# Side-chain substitutions in a minibinder against Cuscuta PCNA

The target is a proliferating cell nuclear antigen (PCNA) C-terminal domain-containing protein from Cuscuta subgen. Cuscuta.

Target sequence: MLRLRVSGSELNTVMKAVRPILEDGNHVLVFSASGVLMNGADSAEVIVVNADIKAWIEIKSDTGYNDRKITMRLDLNRMDAICGACAGCVICIEIDQEKKTISFKKDLDAPPFTLTYLELPDLMAPPPLLQVAEEDYHATVKLPSLLFTRIIGELCYTDERGNTALYVDARMGPISVPDPEASRLEDDEIVISVTDKGIKFSIRGYSVFLKRNSAMSFRFQHPVSLKFEAVLLELLIDASLWSESVTMWFYPDSPLRFQFNIVNGQRYSRSGTRDPQVKEHVICFDVEEIRDSGKC

Starting binder: MSKEERLERFAGAVALHYIQVYGNPSLSDEEKERKAQEIKDVLSMMNLVEEMYEIIKRLYERDKDKMSPEEREIGERILEKLGRS

This is the structural model for those sequences.
């Protein structure tokens, strides 16, 4: 039996950010004493998500070191609901490999939530390294995630009627400016481009330019310009809302990697137990560029 | 999601970022103030400080009777930080 403990609030945050992309038939979850890995792609295979959620320190496992990993697939809607119900608690997760069951137990004296799971071969587990060596990219830009949320929300958000709408209305003033150079873009496209002067987000007729400054980490070797379906970047908003920063790793070719580090603040359970170590949970989205060289 | 719901969701995220700073025992008081100012600077860049203050204040006043003394102290610190000129 494998046991691990995780912050319910942090697990729920990650689950809400990845759920729109993960699908019941193609996701992979890996549980271990060190935490939870989540991997999946959307149905069109244009976004790949990888999340790494670190476990709460397990002090009681003194009679042997449990290095076991269990790779699985399970009912994501039920897991999502359980994560929501367990927010604010430290969750004890127990996996019985003989019964193929996973149980989620709150700190409260309540019955556990139990699911059956489909065990997958270990070879289906994602690579253990979610971090990419910085030397492999031509540009790296790190922004405050609240700023990224504002930009994407203004440029890419689709309202209830299917129209792109500003995340914040005209009372606060848009951060985008008219841009004649962006007039050639289609209504559903966004371009992210980097030069030695900074980073630019462009939609049809409008752009946001961020000049290099002390509030961003900026590494530049080559100009790069990548075009995406705007609706794909909208899917990143939940991860961005709950992260301190986003790091963008640029290649001249897709995919573009967006790495979000979920902020760890003061953590406590209803029982008052605290994780004495601040742990960094990571969500990465690899987003494919639109192919402009389509057929005539 | 309505515009008001989107704004409240964003304000909730802002409040969470501050809670994660002020409630982090691993940070010195100097580090807490630096990180809190960084959040405010980002909001200032977007002209959102006053709007975030008003929304967070409304939510705090609605819910403060349900908060622990520790949570209320953090809530007051957030409002003091955002309410300064």
């Amino acid at each position: 039996m494998l046991r691990l403990r995780v912050s319910g609030s942090e697990l729920n945050t990650v689950m809400k950010a990845v759920r729109p992309i993960l699908e019941d038939g193609n996701h992979v979850l890996v549980f271990s004493a060190s935490g939870v890995l989540m991997n999946g792609a959307d149905s069109a295979e244009v976004i790949v998500v990888n999340a790494d959620i670190k476990a709460w320190i397990e002090i009681k496992s003194d009679t042997g070191y449990n290095d076991r990993k269990i790779t699985m697939r399970l009912d994501l809607n039920r897991m999502d609901a359980i994560c929501g119900a367990c927010a604010g608690c430290v969750i004890c997760i127990e996996i019985d490999q003989e019964k193929k069951t996973i149980s989620f137990k709150k700190d409260l004296d309540a019955p556990p939530f139990t699911l059956t799971y489909l065990e997958l071969p270990d070879l289906m587990a994602p690579p253990p390294l979610l971090q990419v060596a910085e030397e492999d990219y031509h540009a790296t830009v790190k922004l405050p995630s609240l700023l990224f949320t504002r930009i994407i929300g203004e440029l890419c958000y689709t309202d209830e009627r299917g129209n792109t709408a500003l995340y914040v209305d005209a009372r606060m003033g848009p951060i985008s400016v008219p841009d004649p150079e962006a007039s050639r873009l289609e209504d559903d496209e966004i371009v992210i481009s980097v030069t030695d002067k900074g980073i630019k987000f462009s939609i049809r007729g409008y752009s946001v330019f961020l000049k290099r400054n002390s509030a961003m980490s900026f590494r530049f070797q080559h100009p790069v310009s990548l075009k995406f379906e705007a609706v794909l970047l909208e899917l990143l908003i939940d991860a961005s809302l709950w992260s301190e920063s986003v790091t963008m790793w640029f290649y001249p070719d897709s995919p573009l990697r967006f790495q979000f580090n979920i902020v760890n603040g003061q953590r406590y359970s209803r029982s008052g137990t605290r994780d004495p170590q601040v742990k960094e949970h990571v969500i990465c989205f690899d987003v494919e560029e639109i192919r402009d060289s389509g057929k005539c | 999601m309505s515009k008001e719901e989107r704004l409240e969701r964003f304000a909730g995220a802002v409040a969470l970022h501050y809670i994660q700073v002020y409630g982090n025992p691993s940070l010195s008081d100097e580090e807490k103030e630096r990180k809190a100012q960084e959040i405010k600077d980002v909001l200032s860049m977007m002209n959102l400080v006053e709007e975030m203050y008003e929304i967070i204040k409304r939510l705090y006043e609605r819910d403060k009777d349900k908060m622990s003394p520790e949570e209320r102290e953090i809530g007051e610190r957030i409002l003091e930080k955002l309410g300064r000129s």

All structures and binding outcomes here are computed predictions, with no affinity measurement behind them.

## Step 1: S44D + V49T + K81M

These binder positions lie in helices 2, 3 and 4, respectively, and none has a steady target contact. By the model, the variant is more likely to bind, so it becomes the template, the best design so far. The new residues also make no steady contact, leaving the gain unexplained.

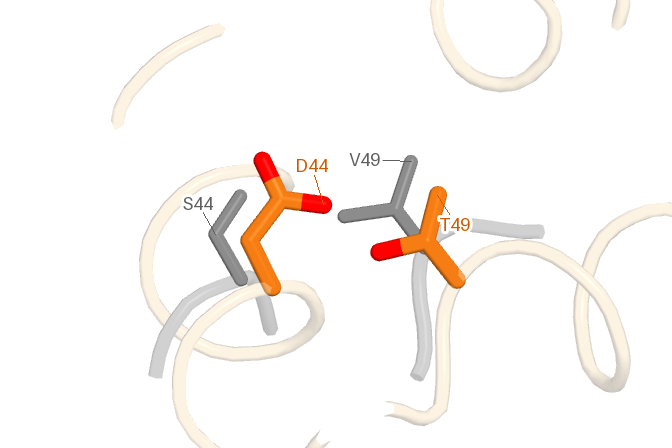
S44D and V49T, with old side chains gray and new ones orange; target residues, blue in these close-ups, are too distant to appear. The close-ups each come from a single predicted structure, whose polar contacts are dashed; the discussion ignores those that don't recur across predictions.

## Step 2: R6V + R9T + H17F

In binder helix 1, R6 lies against and hydrogen-bonds to target Y157. R9 forms a salt bridge with target D238 and touches L241, while H17 meets target L146. The variant is a far poorer predicted binder. It cannot be placed reliably on the target, so its contacts are unknown. Losing the reach and polar groups of arginine may matter, but the three effects cannot be separated.

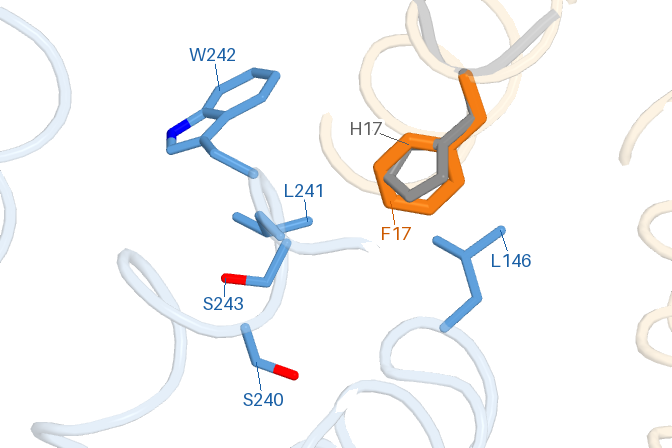
H17F overlaid on the template's pose, near target L146, L241 and W242.

## Step 3: M1I + R9F + F10M

Binder M1 makes a backbone hydrogen bond to target Y157, R9 pairs with target D238, and F10 rests against target L146, T149 and R150. Binding becomes much less likely, by the model. No dependable pose emerges. One possible cause is that flexible methionine replaces the broad, rigid ring of F10 poorly.

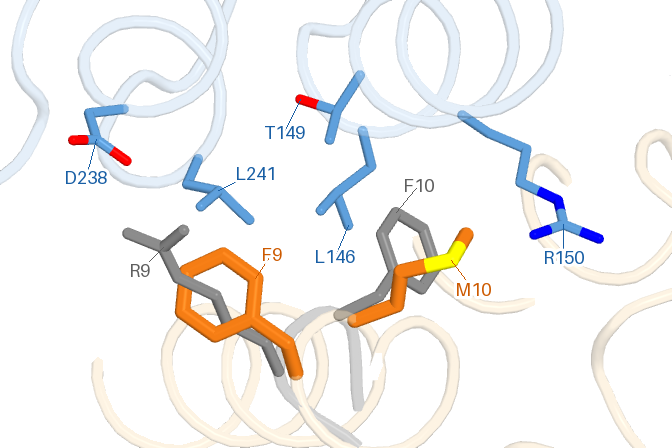
R9F and F10M overlaid on the template's pose, with target L146, T149, R150, D238 and L241.

## Step 4: R6L + L7G + M46Q

Binder R6 engages target Y157, and L7 only grazes target R150. M46, in helix 2, touches target L147, R150, M172 and I175. The result is a much poorer predicted binder.

The pose shifts. L6 keeps contact with target Y157 but loses the hydrogen bond. Q46 retains target L147 and R150, adding a backbone hydrogen bond to the latter, but leaves M172 and I175. A polar amide may suit this greasy patch badly, and glycine may weaken helix 1.

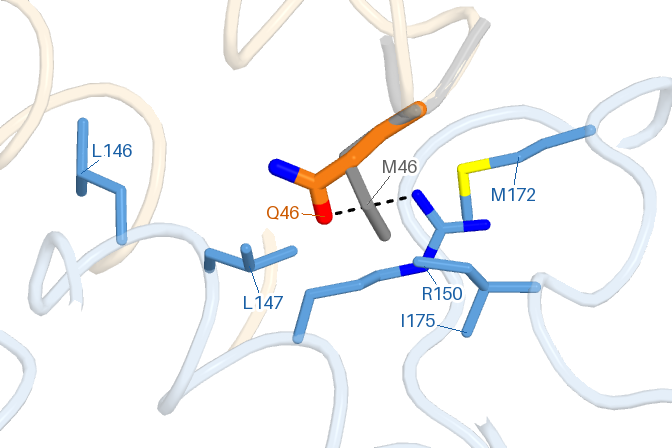
M46Q beside target L147, R150, M172 and I175.

## Step 5: R6N + R9L + N24L

Binder R6 and R9 contact target Y157 and D238/L241, respectively, whereas loop residue N24 has no steady partner. The model makes this variant far less likely to bind.

In a shifted pose, N6 and L24 lack steady contacts, L9 keeps only target L241, and binder V14 leaves target L146. Asparagine is plausibly too short to do the work of R6.

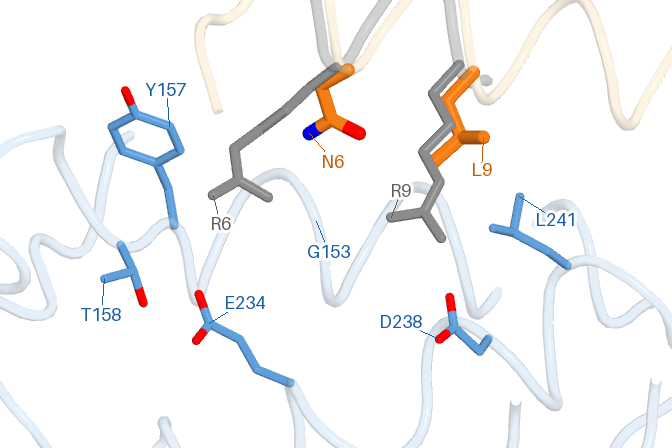
R6N and R9L near target Y157, D238 and L241.

## Step 6: L7M + F10I + A13G

Along binder helix 1, L7 brushes target R150, F10 covers target L146, T149 and R150, and A13 sits against target L241 and W242. These substitutions give a far poorer predicted binder, with no trustworthy placement. Isoleucine and glycine both shrink contacting side chains and favor helices less than the residues they replace, which could loosen this face.

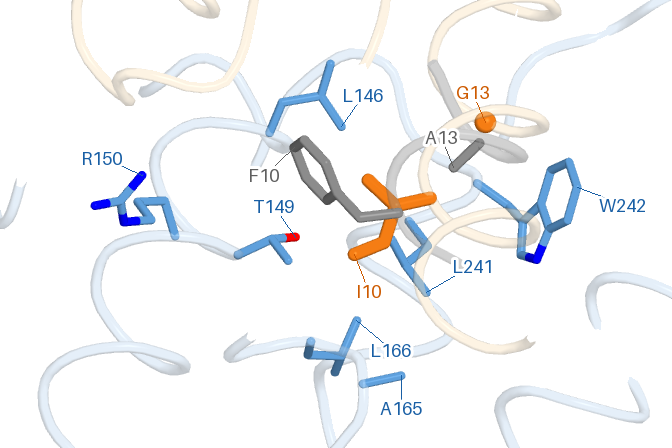
F10I and A13G with target L146, T149, R150, L241 and W242.

## Step 7: K3L + R9T + F10M

Binder K3 sits near the like charge of target R171. R9 pairs with target D238, and F10 spans target L146, T149 and R150. The variant is less likely to bind, by the model.

L3 touches target V168, T9 only skims target L241 and W242, and M10 contacts target T149 and L241. Position 10 thus gives up target L146 and R150. Its lost ring may outweigh any relief of charge repulsion.

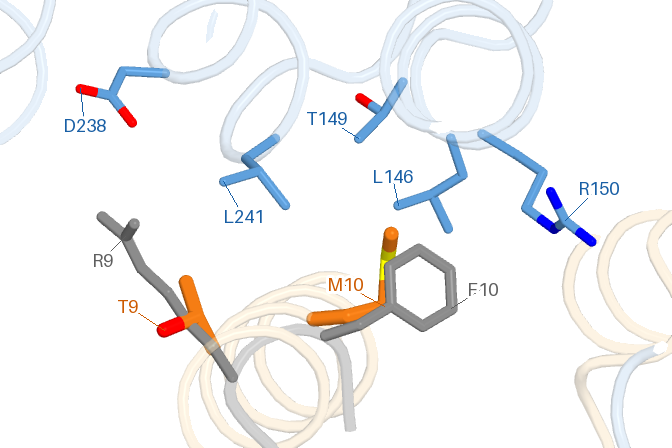
F10M and R9T among target L146, T149, R150, D238 and L241.

## Step 8: A13I + Q20F + M45L

Binder A13 touches target L241 and W242, Q20 meets target V263 and N264, and M45 in helix 2 rests on target L147. Together the substitutions yield a poorer predicted binder, so the step 1 template stays.

I13 keeps only target L241, L45 retains target L147, and F20 lies against target W242, V263 and G265. Binder V14 loses target L146. The rigid ring at 20 may fit awkwardly, although the contacts show no clear cause.

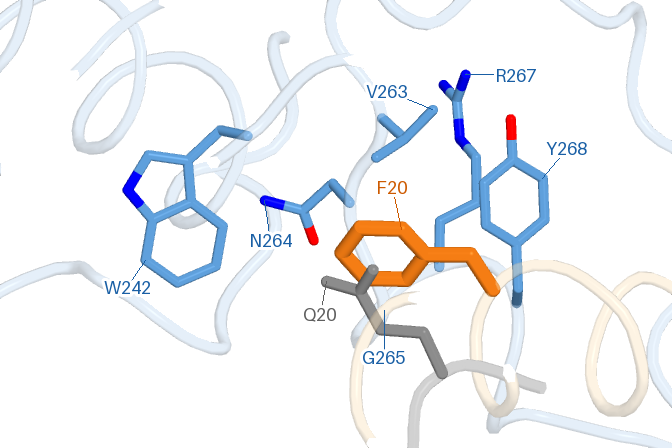
Q20F beside target W242, V263, N264 and G265.

## Step 9: K3A + G12K + M45L

Binder K3 is close to positively charged target R171, G12 has no steady contact, and M45 touches target L147. This variant is a better predicted binder and becomes the template.

A3 just brushes target R171, K12 has no steady partner, and L45 reaches target I175 as well as L147. Less repulsion, a firmer helix without glycine and added hydrophobic contact could each contribute. M45L also appeared in step 8, so it does not guarantee a gain.

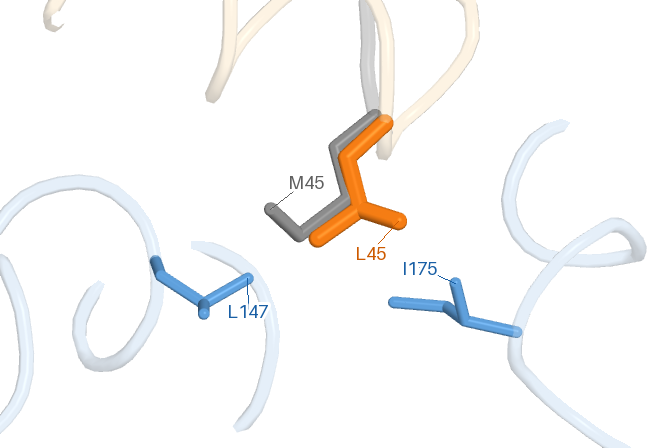
M45L with target L147 and I175.

## Step 10: R9E + A13I + Q20M

In the new template, binder R9 pairs with target D238 and touches L241. A13 also meets target L241, and Q20 contacts target V263. By the model, binding is more likely, and all three substitutions are carried forward.

E9 has no steady contact, while I13 and M20 keep their predecessors' partners. Elsewhere, binder M1 settles against target Y157 and binder N47 against target P174, though some other contacts lapse. More hydrophobic side chains at 13 and 20 may suit their nonpolar neighbors. The R9 salt bridge is evidently dispensable here, and A13I, also present in step 8, may depend on its context.

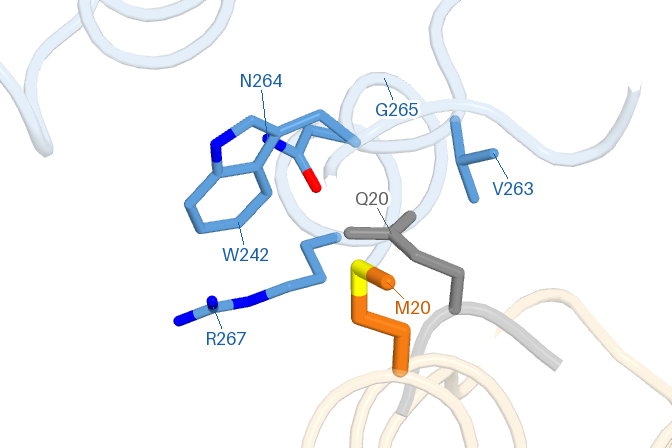
Q20M near target W242, V263 and N264.

## Step 11: R6W + L16V + L48K

Binder R6 now forms a salt bridge with target E154 and lies along Y157, though near the like charge of R171. L16 touches target W242, and L48 in helix 3 touches target R150. The variant is a far poorer predicted binder, and its position on the target is uncertain. Tryptophan cannot form the salt bridge, valine has less reach, and lysine could repel target R150.

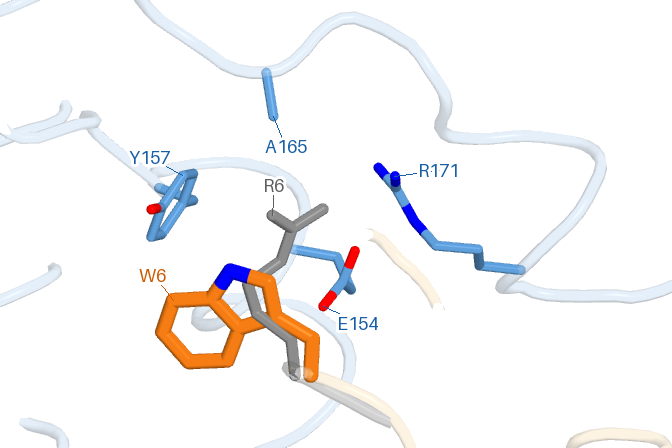
R6W overlaid on the template's pose, with target E154, Y157 and R171.

## Step 12: M1R + I13R + L45P

Binder M1 contacts target Y157, I13 rests on target L241, and L45 lightly touches target L147 and I175. The model finds binding much less likely.

R1 preserves the contacts of M1. R13 keeps target L241 and adds a salt bridge to D238 and a hydrogen bond to the I237 backbone. However, P45 has no steady contact, and binder R6 loses its salt bridge to target E154. Proline probably disturbs helix 2, which could outweigh the new polar contacts.

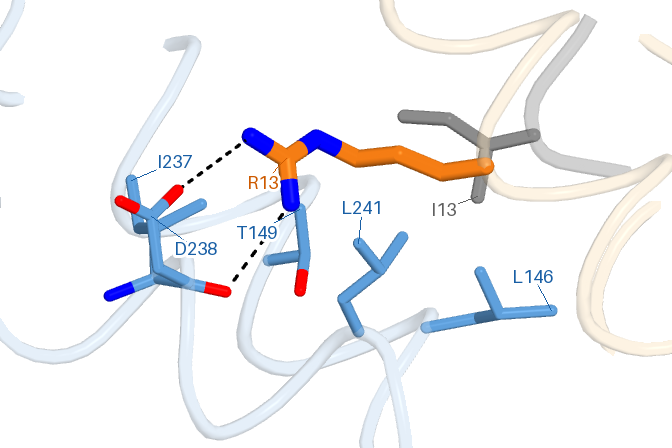
I13R beside target I237, D238 and L241.

## Step 13: A3K + M20Q + D29P

Binder A3 grazes target R171, M20 lies against target V263, and D29 in helix 2 has no steady contact. A much poorer predicted binder results.

K3 gains a salt bridge to target D169 but again approaches R171. Q20 only skims target L241, W242 and V263, and P29 has no steady partner. The two reversions may undo earlier gains, but the proline prevents a clean test.

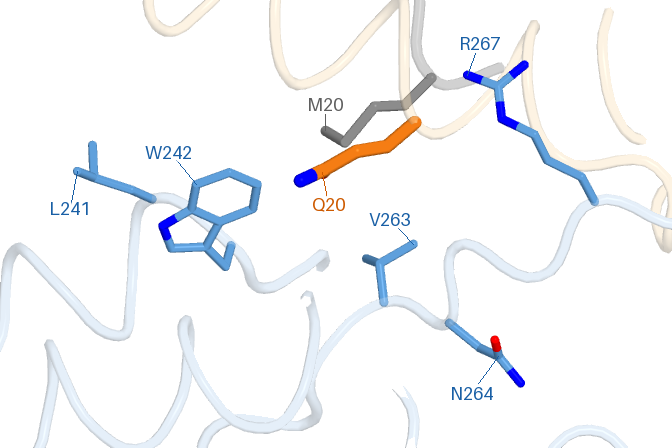
M20Q with target L241, W242 and V263.

## Step 14: L7M + N24G + P25A

Binder L7 brushes target R150. In the loop after helix 1, N24 grazes target R267 and P25 rests on target R270. This design is far less likely to bind, by the model.

The pose moves, with M7 faintly touching target D169 and R171, G24 skimming target G272 and R274, and A25 meeting target T273. Binder L48 loses target R150. Adding glycine and removing proline may leave the loop too flexible.

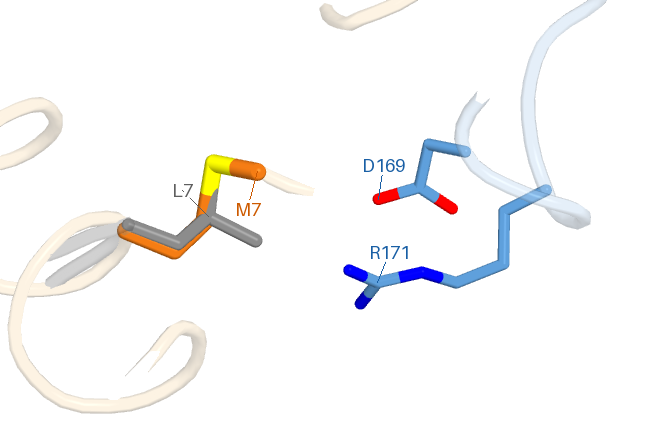
L7M near target D169 and R171, with the old binder overlaid on the new pose.

## Step 15: L7F + F10A + L16M

Binder L7 has only a glancing contact with target R150, F10 covers target L146, T149 and R150, and L16 meets target W242. The outcome is a far poorer predicted binder, lacking a reliable pose. Alanine removes the entire ring at 10, a plausible cause given that every variant replacing F10 fares worse.

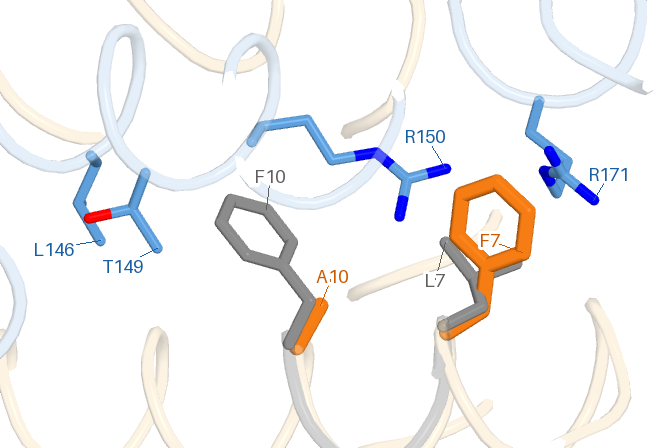
F10A and L7F overlaid on the template's pose, with target L146, T149, R150 and R171.

## What the predictions favor

The best design is the step 10 template, combining the substitutions of steps 1, 9 and 10. It is a far better predicted binder than the start, with a confidently modelled interface.

Final binder: MSAEERLEEFAKIVALHYIMVYGNPSLSDEEKERKAQEIKDVLDLMNLTEEMYEIIKRLYERDKDKMSPEEREIGERILEMLGRS

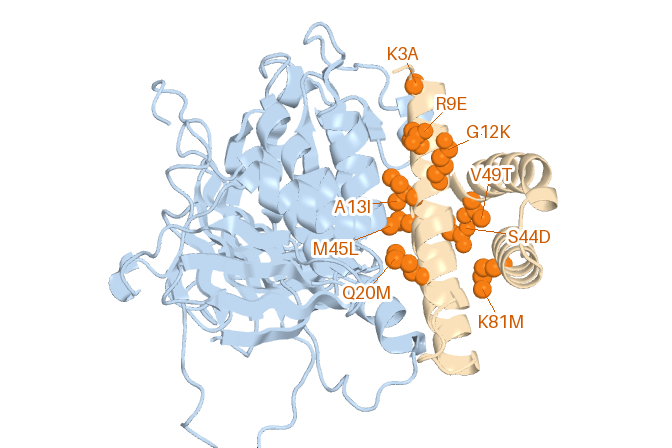
The final complex, with the target pale blue, the binder pale orange and side chains that differ from the start as orange spheres.

Because substitutions always came in threes, preferences at single positions are inferences. The predictions favor a largely hydrophobic face on binder helix 1: aromatic F10 against target L146, T149 and R150, I13 against target L241, L16 against target W242, and flexible M20 against target V263. Nonpolar binder I39, V42, M46 and L48 extend the interface over target P144, L146, L147 and R150.

Polar contacts complete it. Binder R6 offers length and positive charge to target Y157 and E154, and every variant replacing it fares far worse. Binder H17 hydrogen-bonds to the backbone of target L241, and binder K35 pairs with target E244. A small, neutral residue at binder position 3 appears to suit nearby target R171.

The predictions argue against replacing binder R6, L7, F10 or L16, putting polar side chains at 46 or 48, introducing glycine or proline into the helices, and loosening the loop at P25. An extra salt bridge is not enough by itself to make a better predicted binder.